The target was a LuxR family transcriptional regulator from Flavobacteriaceae. Its site consisted of a largely helical surface and neighbouring loops, with nonpolar side chains bordered by charged ones.

Target sequence: MKKDFNILLADDHSVVRHGISLLLKEAFRSINITHADSFDEVVSKLRQKQDLIFLDINLPGGNSTKMVEKIKQNHPNLLILMFSAYDETQYALRYIHAGANGFLNKDSSDEEIIKAVRSVIETGKYISDVVKEKILENALNKTPINPLEILSDREIEVAELLVNGEGNLEISNKLNIQMTTVSTFKNRIFEKLGINNVVRLVEILKIYKN

Starting sequence of the 66-residue minibinder: LPRSFFISFYRIAARNPDAAKRLAAELRASGKRSDRREGDTVYEILLAGKNPEEVKEAKEEFWAAQ

Predicted structure:
Amino acid sequence: MKKDFNILLADDHSVVRHGISLLLKEAFRSINITHADSFDEVVSKLRQKQDLIFLDINLPGGNSTKMVEKIKQNHPNLLILMFSAYDETQYALRYIHAGANGFLNKDSSDEEIIKAVRSVIETGKYISDVVKEKILENALNKTPINPLEILSDREIEVAELLVNGEGNLEISNKLNIQMTTVSTFKNRIFEKLGINNVVRLVEILKIYKN
Amino acid sequence: LPRSFFISFYRIAARNPDAAKRLAAELRASGKRSDRREGDTVYEILLAGKNPEEVKEAKEEFWAAQ
Repeated sequence: MKKDFNILLADDHSVVRHGISLLLKEAFRSINITHADSFDEVVSKLRQKQDLIFLDINLPGGNSTKMVEKIKQNHPNLLILMFSAYDETQYALRYIHAGANGFLNKDSSDEEIIKAVRSVIETGKYISDVVKEKILENALNKTPINPLEILSDREIEVAELLVNGEGNLEISNKLNIQMTTVSTFKNRIFEKLGINNVVRLVEILKIYKN
Repeated sequence: LPRSFFISFYRIAARNPDAAKRLAAELRASGKRSDRREGDTVYEILLAGKNPEEVKEAKEEFWAAQ
């Protein structure tokens, strides 16, 4: 018996989900597609058996790499393909380390999207050529595992501004967040990295931020 | 609306203009405000374009207006 392959498309824009759905239905014969427009809806629809999820990083109610960890914890066999406008050279390894099976840029061609889905189905992984080249470069240059990968996307933004010498008010204005929220991010960054001052943060960013 | 919205719209319209029209109607009938906004945008692009080639041209006009 040939089992239908169940795909969940998670993005907060209906036109994005329908565009991907049309593309996938053309390329693959025996698939069923369901939609989610929030992380709460993803959790609800994962009560039904799903084989692959297209997961937008910016899905409402999501929490960056933690939503991937949560999904994998509860659904270890689910294939997770991140679908994001974010620069894959900066973000792909973070999400793969969190448990994603691949990272696909939203600007990808139709052919690349189809290739990514085939690769994930057949091998359990999709890694773009650009990300493969970065992995190889890191290995050849003997770069260690990057501790910055434990930080959320927002924490990276705050960390970079801190290293540039910006104060809480400047950071709060640039990121459009409260000064108390900046302080919370600073404390969380320091706790996650096991440091207690900005000088150590500068050292870590110099070593690991490419 | 993000760049991925317009890319996805043109993905639909280039393949099946009737599907784009049906989607616009469904979104405009939605109880969800964000869907209705998406539907209105799709509908406006379809009115500007008379065929798939005109739809592709309308994409550039929407990007230029951004």

The binder's first helix lay across target Val15, Val16, Gly19 and Leu22, forming salt bridges with target Glu26, Asp107 and Asp110. Its second and third helices met target His13, Ser14, Val15 and His18.

All structures were computed, as was every judgment of whether binding rose, fell or held steady. Each variant was compared with the parent, the best design up to that point, and replacements always refer to the binder.

## Variant 1

Lys59Ala was superior to the starting design by the score and became the parent. Neither residue at this fourth-helix position steadily touched the target. Elsewhere, binder Phe9 gained contact with target Val15, while binder Leu27 lost target Ser14. Alanine favors helices and may have helped indirectly, but the contacts offered no clear explanation.

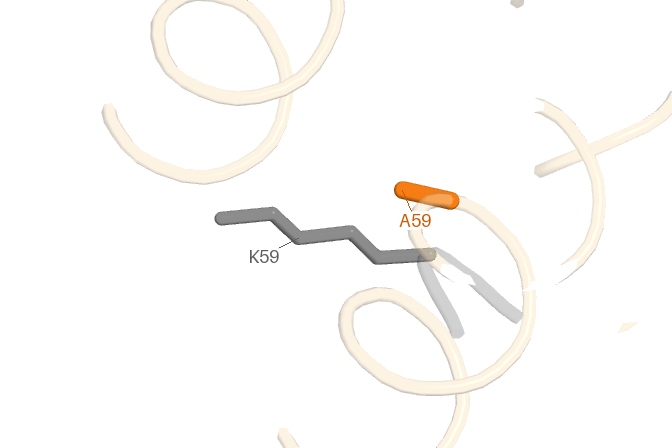
Lys59Ala is shown with the old side chain gray and the new one orange; target residues, blue in the close-ups, are too distant to appear here. Throughout, dashed lines are the polar contacts of just the one model drawn; the text counts only contacts that most of the models share.

## Variant 2

Phe5Leu + Glu38Arg proved far inferior by the score. In the parent, first-helix Phe5 rested on target Val15, while third-helix Glu38 lay against target His13, Ser14 and Val15 and hydrogen-bonded to the backbone of the last two. The variant could not be placed reliably. Arginine cannot accept hydrogen bonds as a carboxylate does, a plausible but untested cause.

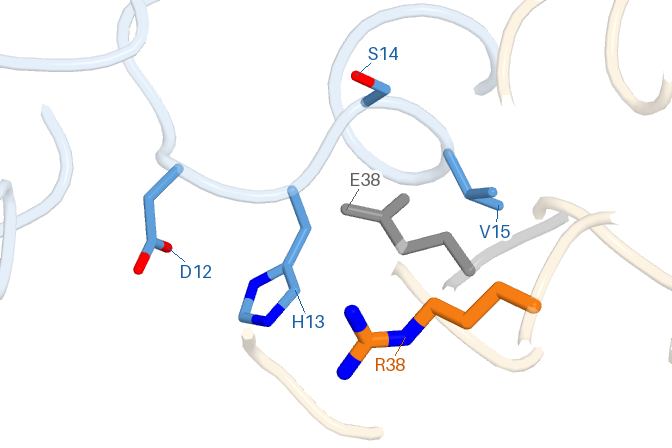
Glu38Arg is overlaid on the parent's pose beside target Asp12, His13, Ser14 and Val15.

## Variant 3

With Leu23Phe + Lys32Leu, the design was greatly inferior by the score. Binder Leu23, in the second helix, had touched target Val15 and His18, and the binder's loop residue Lys32 had paired with target Asp37. No dependable binding arrangement emerged. Added bulk, the missing charge or both may have been responsible.

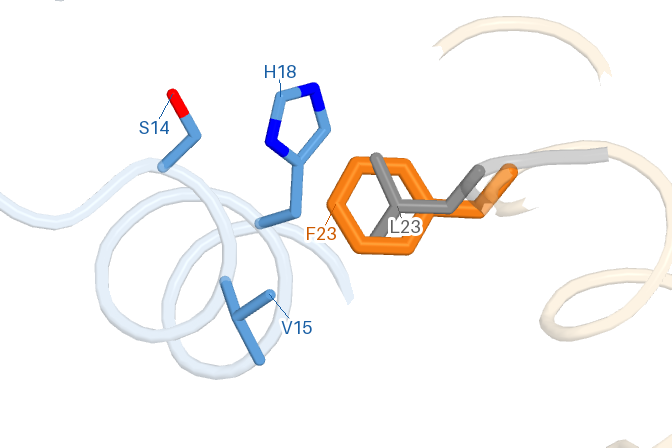
Leu23Phe is overlaid on the parent's pose near target Ser14, Val15 and His18.

## Variant 4

Phe5Met + Pro17Leu was superior by the score, and both replacements were carried forward. Methionine preserved phenylalanine's contact with target Val15, and binder Leu27 returned to target Ser14. Position 17, in the binder's second helix, had no steady target contact before or after. The flexible methionine may have fitted better, or leucine may have suited the helix; their contributions were not separated.

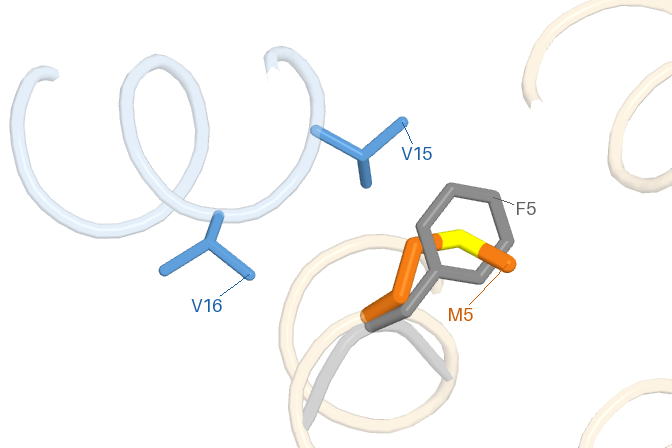
Phe5Met is shown beside target Val15 and Val16.

## Variant 5

By the score, Pro2Ser was far inferior. Proline, in the binder's opening loop, had packed against target His13, whereas serine only grazed it. Binder Met5 picked up a contact with that histidine, evidently without compensating. Proline probably supplied both a nonpolar surface and a restrained backbone.

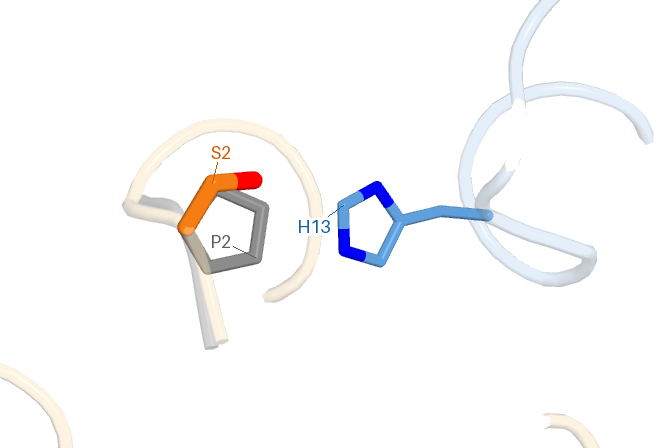
Pro2Ser is shown next to target His13.

## Variant 6

The pair Ser4Gln + Ile7Tyr was inferior by the score, and by a wide margin. In the first helix, glutamine kept serine's contact with target Lys106, hydrogen-bonded to its backbone and reached target Phe83. Tyrosine touched target Asp107, as isoleucine had. However, binder Arg3 lost its salt bridge to that aspartate, and binder Asp35 lost its hydrogen bond to target Ser14. The larger side chains may have gained local contacts at the expense of established ones.

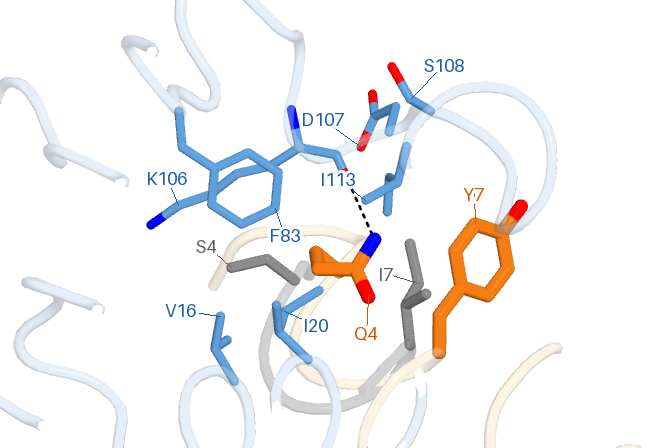
Ser4Gln + Ile7Tyr is shown with target residues including Phe83, Lys106 and Asp107.

## Variant 7

Ile12Phe + Leu23Phe came out inferior by the score. At first-helix position 12, phenylalanine retained target His18 and Leu22 but lost Gly19. Binder Phe23 added target Ser14 to its existing partners, while binder Leu27 lost it. Binder Arg11 left target Gly19 and Leu23, gaining backbone hydrogen bonds to target Asp107 and Ser108. The two rings may have prevented close seating against the target's glycine.

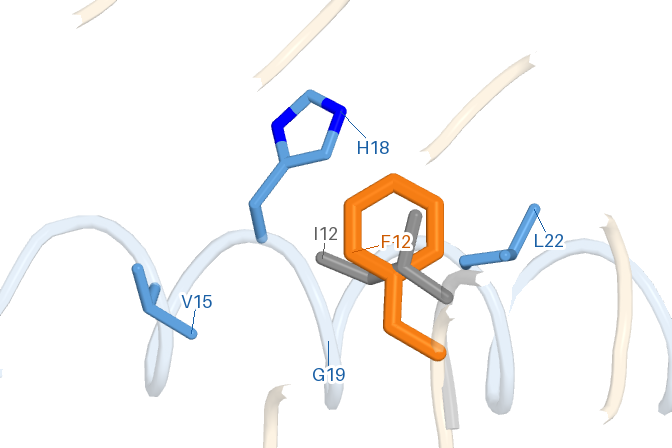
Ile12Phe is shown among target Val15, His18, Gly19 and Leu22.

## Variant 8

Ser8Asn + Leu27Phe gave a design far inferior by the score. First-helix Ser8 had rested against target Val15 and Val16, and second-helix Leu27 against target Ser14. The variant's position was too uncertain to assign new contacts. Asparagine suits helices poorly and phenylalanine needs more room, so either could have contributed.

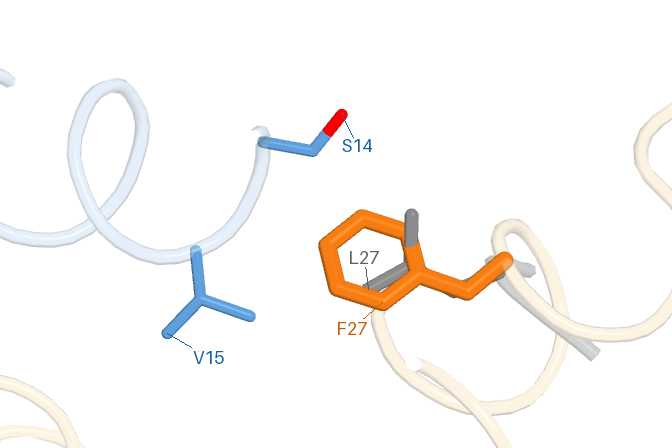
Leu27Phe is overlaid on the parent's pose near target Ser14 and Val15.

## Variant 9

The single replacement Arg11Tyr was greatly inferior by the score. From the first helix, arginine had touched target Gly19 and Leu23 and formed a salt bridge with target Asp110. Tyrosine made no steady contact, and binder Ile7, Ser8 and Leu27 lost contacts too. The site apparently favored a long, flexible side chain ending in a positive charge.

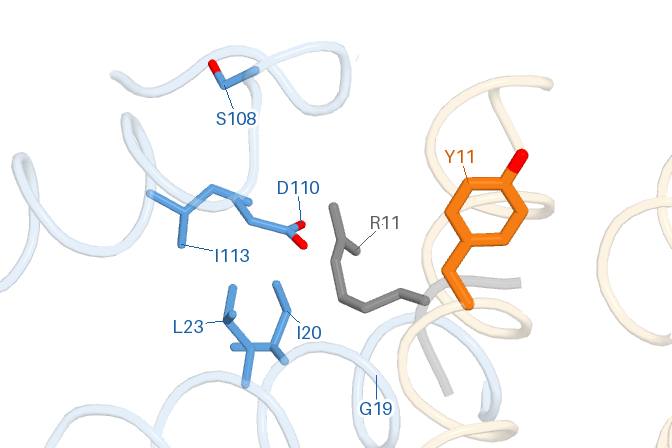
Arg11Tyr is shown with target residues including Gly19, Leu23 and Asp110.

## Variant 10

For Leu23Gln + Leu27Val, the result was far inferior by the score. These two second-helix leucines had covered target Ser14, Val15 and His18, and without them no convincing pose was found. Glutamine brought polarity to a packing position, while valine was shorter and less suited to a helix; both may have mattered.

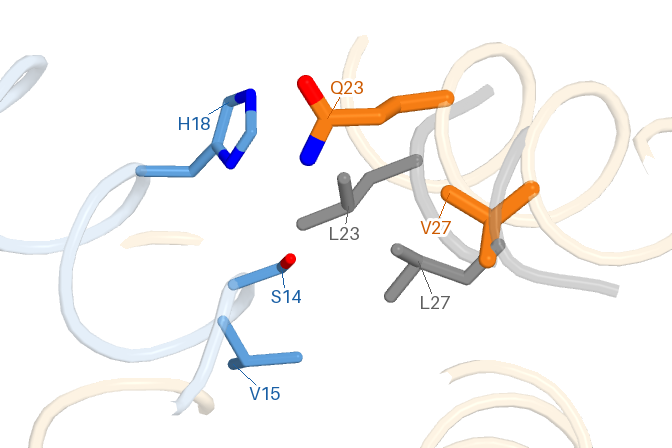
Leu23Gln + Leu27Val is overlaid on the parent's pose beside target Ser14, Val15 and His18.

## Variant 11

Ser4Asp + Met5Ser was also far inferior by the score. Aspartate added a salt bridge to the existing contact with target Lys106, but sat close to the like-charged target Asp11. Serine merely brushed target His13, Val15 and Val16, where methionine had packed against Val15. Repulsion and lost nonpolar contact plausibly outweighed the new ion pair.

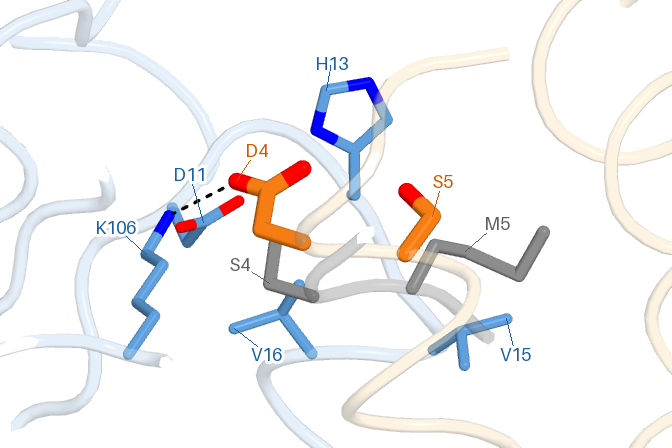
Ser4Asp + Met5Ser is shown with target Asp11, His13, Val15, Val16 and Lys106.

## Variant 12

By the score, Leu1Glu + Leu27Glu was markedly inferior. The binder shifted, and its first residue went from grazing target His13 to touching target Ala85. Binder Glu27 replaced leucine's packing against target Ser14 with hydrogen bonds, and also touched target His13. Meanwhile, binder Phe9 and Leu23 lost target Val15, and binder Arg11 lost target Leu23. The new polar contacts apparently did not repay the lost packing.

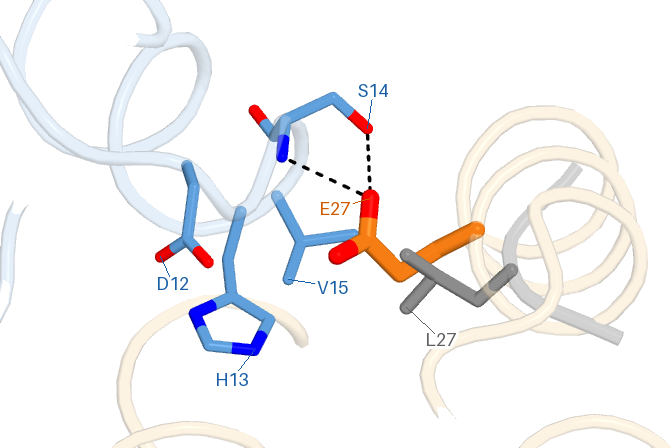
Leu27Glu is shown near target Asp12, His13, Ser14 and Val15, with the old binder overlaid on the new pose.

## Variant 13

Arg15His + Leu23Ser was inferior by the score to a large degree. In the binder's first helix, Arg15 had bridged target Glu26 and Asp110; histidine is shorter and mostly uncharged. Serine offered little of the surface that binder Leu23 had placed against target Val15 and His18. The variant lacked a reliable pose, perhaps because two anchors changed together.

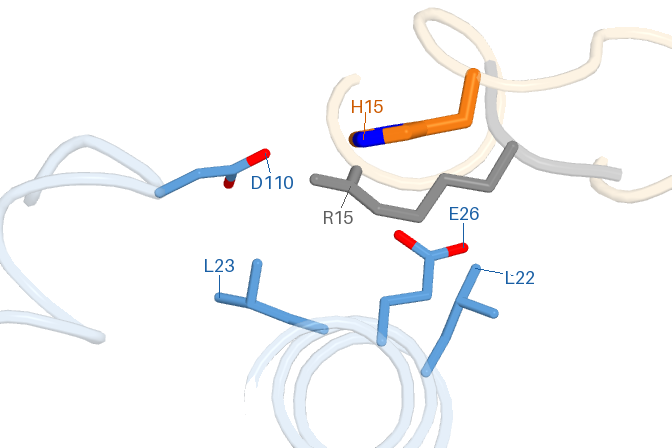
Arg15His is shown near target Leu22, Leu23, Glu26 and Asp110.

## Variant 14

Met5Leu + Ser8Gln was superior by the score and became the parent. Leucine kept target Val15 and added His13. Glutamine retained serine's contacts with target Val15 and Val16 and extended to Gly19 and Ile20. Binder Arg11 exchanged packing against target Gly19 and Leu23 for a backbone hydrogen bond to target Ser108, and binder Leu27 loosened from target Ser14.

Fuller coverage of the target helix probably helped, although neither replacement was tested alone. Leucine's acceptance at position 5 also pointed to Glu38Arg as the likelier problem in variant 2.

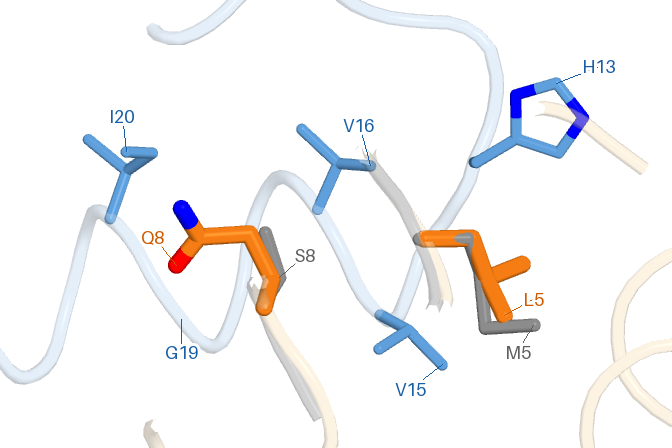
Met5Leu + Ser8Gln is shown against target His13, Val15, Val16, Gly19 and Ile20.

## Variant 15

Pro2Thr + Leu27Thr turned out far inferior by the score. Binder Pro2 had rested on target His13, while binder Leu27 only skimmed target Ser14 and Val15. The variant could not be positioned with confidence. Losing proline was a plausible cause given variant 5, though threonine may also have disturbed the second helix.

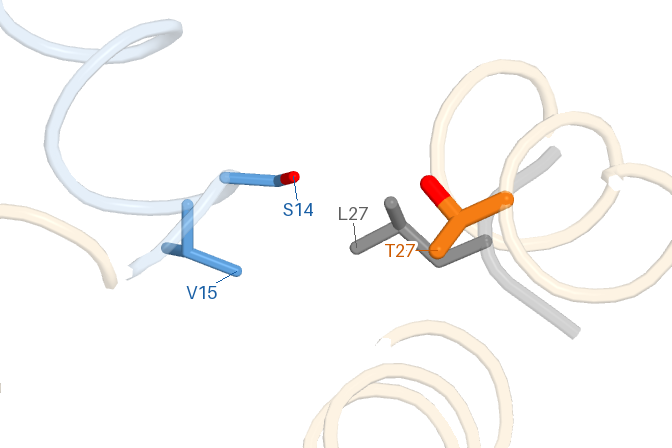
Leu27Thr is overlaid on the parent's pose near target Ser14 and Val15.

## Variant 16

Pro2Asn + Leu23Trp was inferior by the score. Asparagine lost proline's contact with target His13. Tryptophan kept target Val15 and His18, and both touched and hydrogen-bonded to target Ser14. The binder shifted: its Leu1 took over target His13 from its Leu5, while its Arg3 and Ser4 lost target Asp107 and Lys106, respectively. These losses may have outweighed tryptophan's gains.

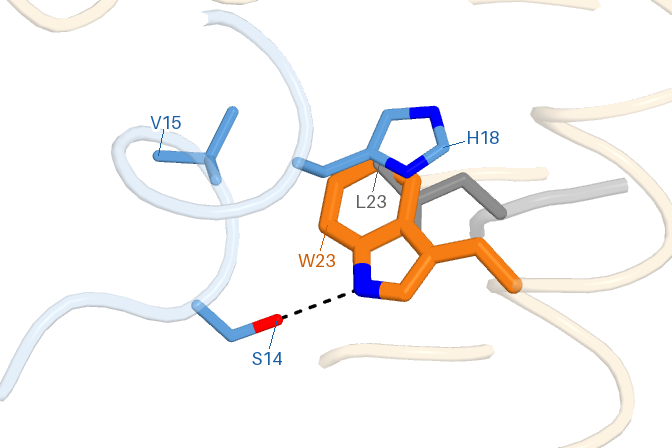
Leu23Trp is shown beside target Ser14, Val15 and His18.

## The resulting design

Variant 14 was the best overall, carrying Phe5Leu + Ser8Gln + Pro17Leu + Lys59Ala relative to the start. It was far superior to the starting design by the score, with a confidently predicted interface.

Final sequence: LPRSLFIQFYRIAARNLDAAKRLAAELRASGKRSDRREGDTVYEILLAGKNPEEVKEAAEEFWAAQ

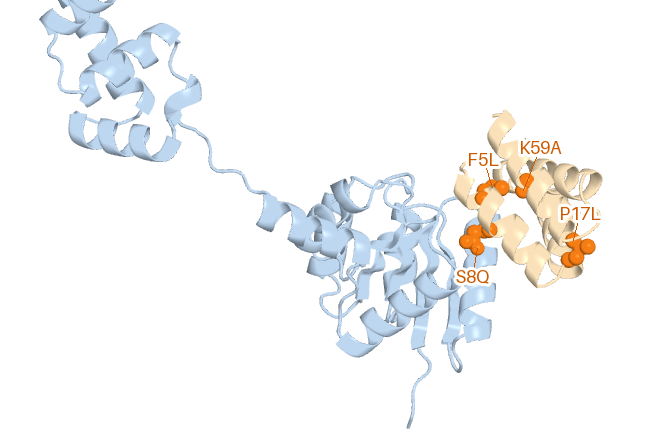
The final complex is shown with the target pale blue, the binder pale orange and the side chains that differ from the start as orange spheres.

The predictions favored close coverage of the surface around target Val15 and Gly19. The binder supplied it with nonpolar side chains at positions 5, 9, 12 and 23, and the long, neutral Gln8. At the edges, the models favored binder Pro2 against target His13, binder Glu38 accepting backbone hydrogen bonds from target Ser14 and Val15, and binder Asp35 bonding to target Ser14.

Positive binder side chains matched the acidic border: Arg3 met target Asp107, Arg11 met Asp110, Arg15 met Glu26 and Asp110, and Lys32 met Asp37. Single replacements supported Pro2 and Arg11 most directly; the other interface preferences rested on paired changes or contacts alone.

The predictions argued against removing those charges, placing an acid near target Asp11, or substituting small polar residues at binder positions 2, 5 and 23. Every variant that introduced an aromatic ring at binder position 7, 11, 12, 23 or 27 was also inferior. Extra contacts were favored when they widened coverage while preserving the pose and its salt bridges.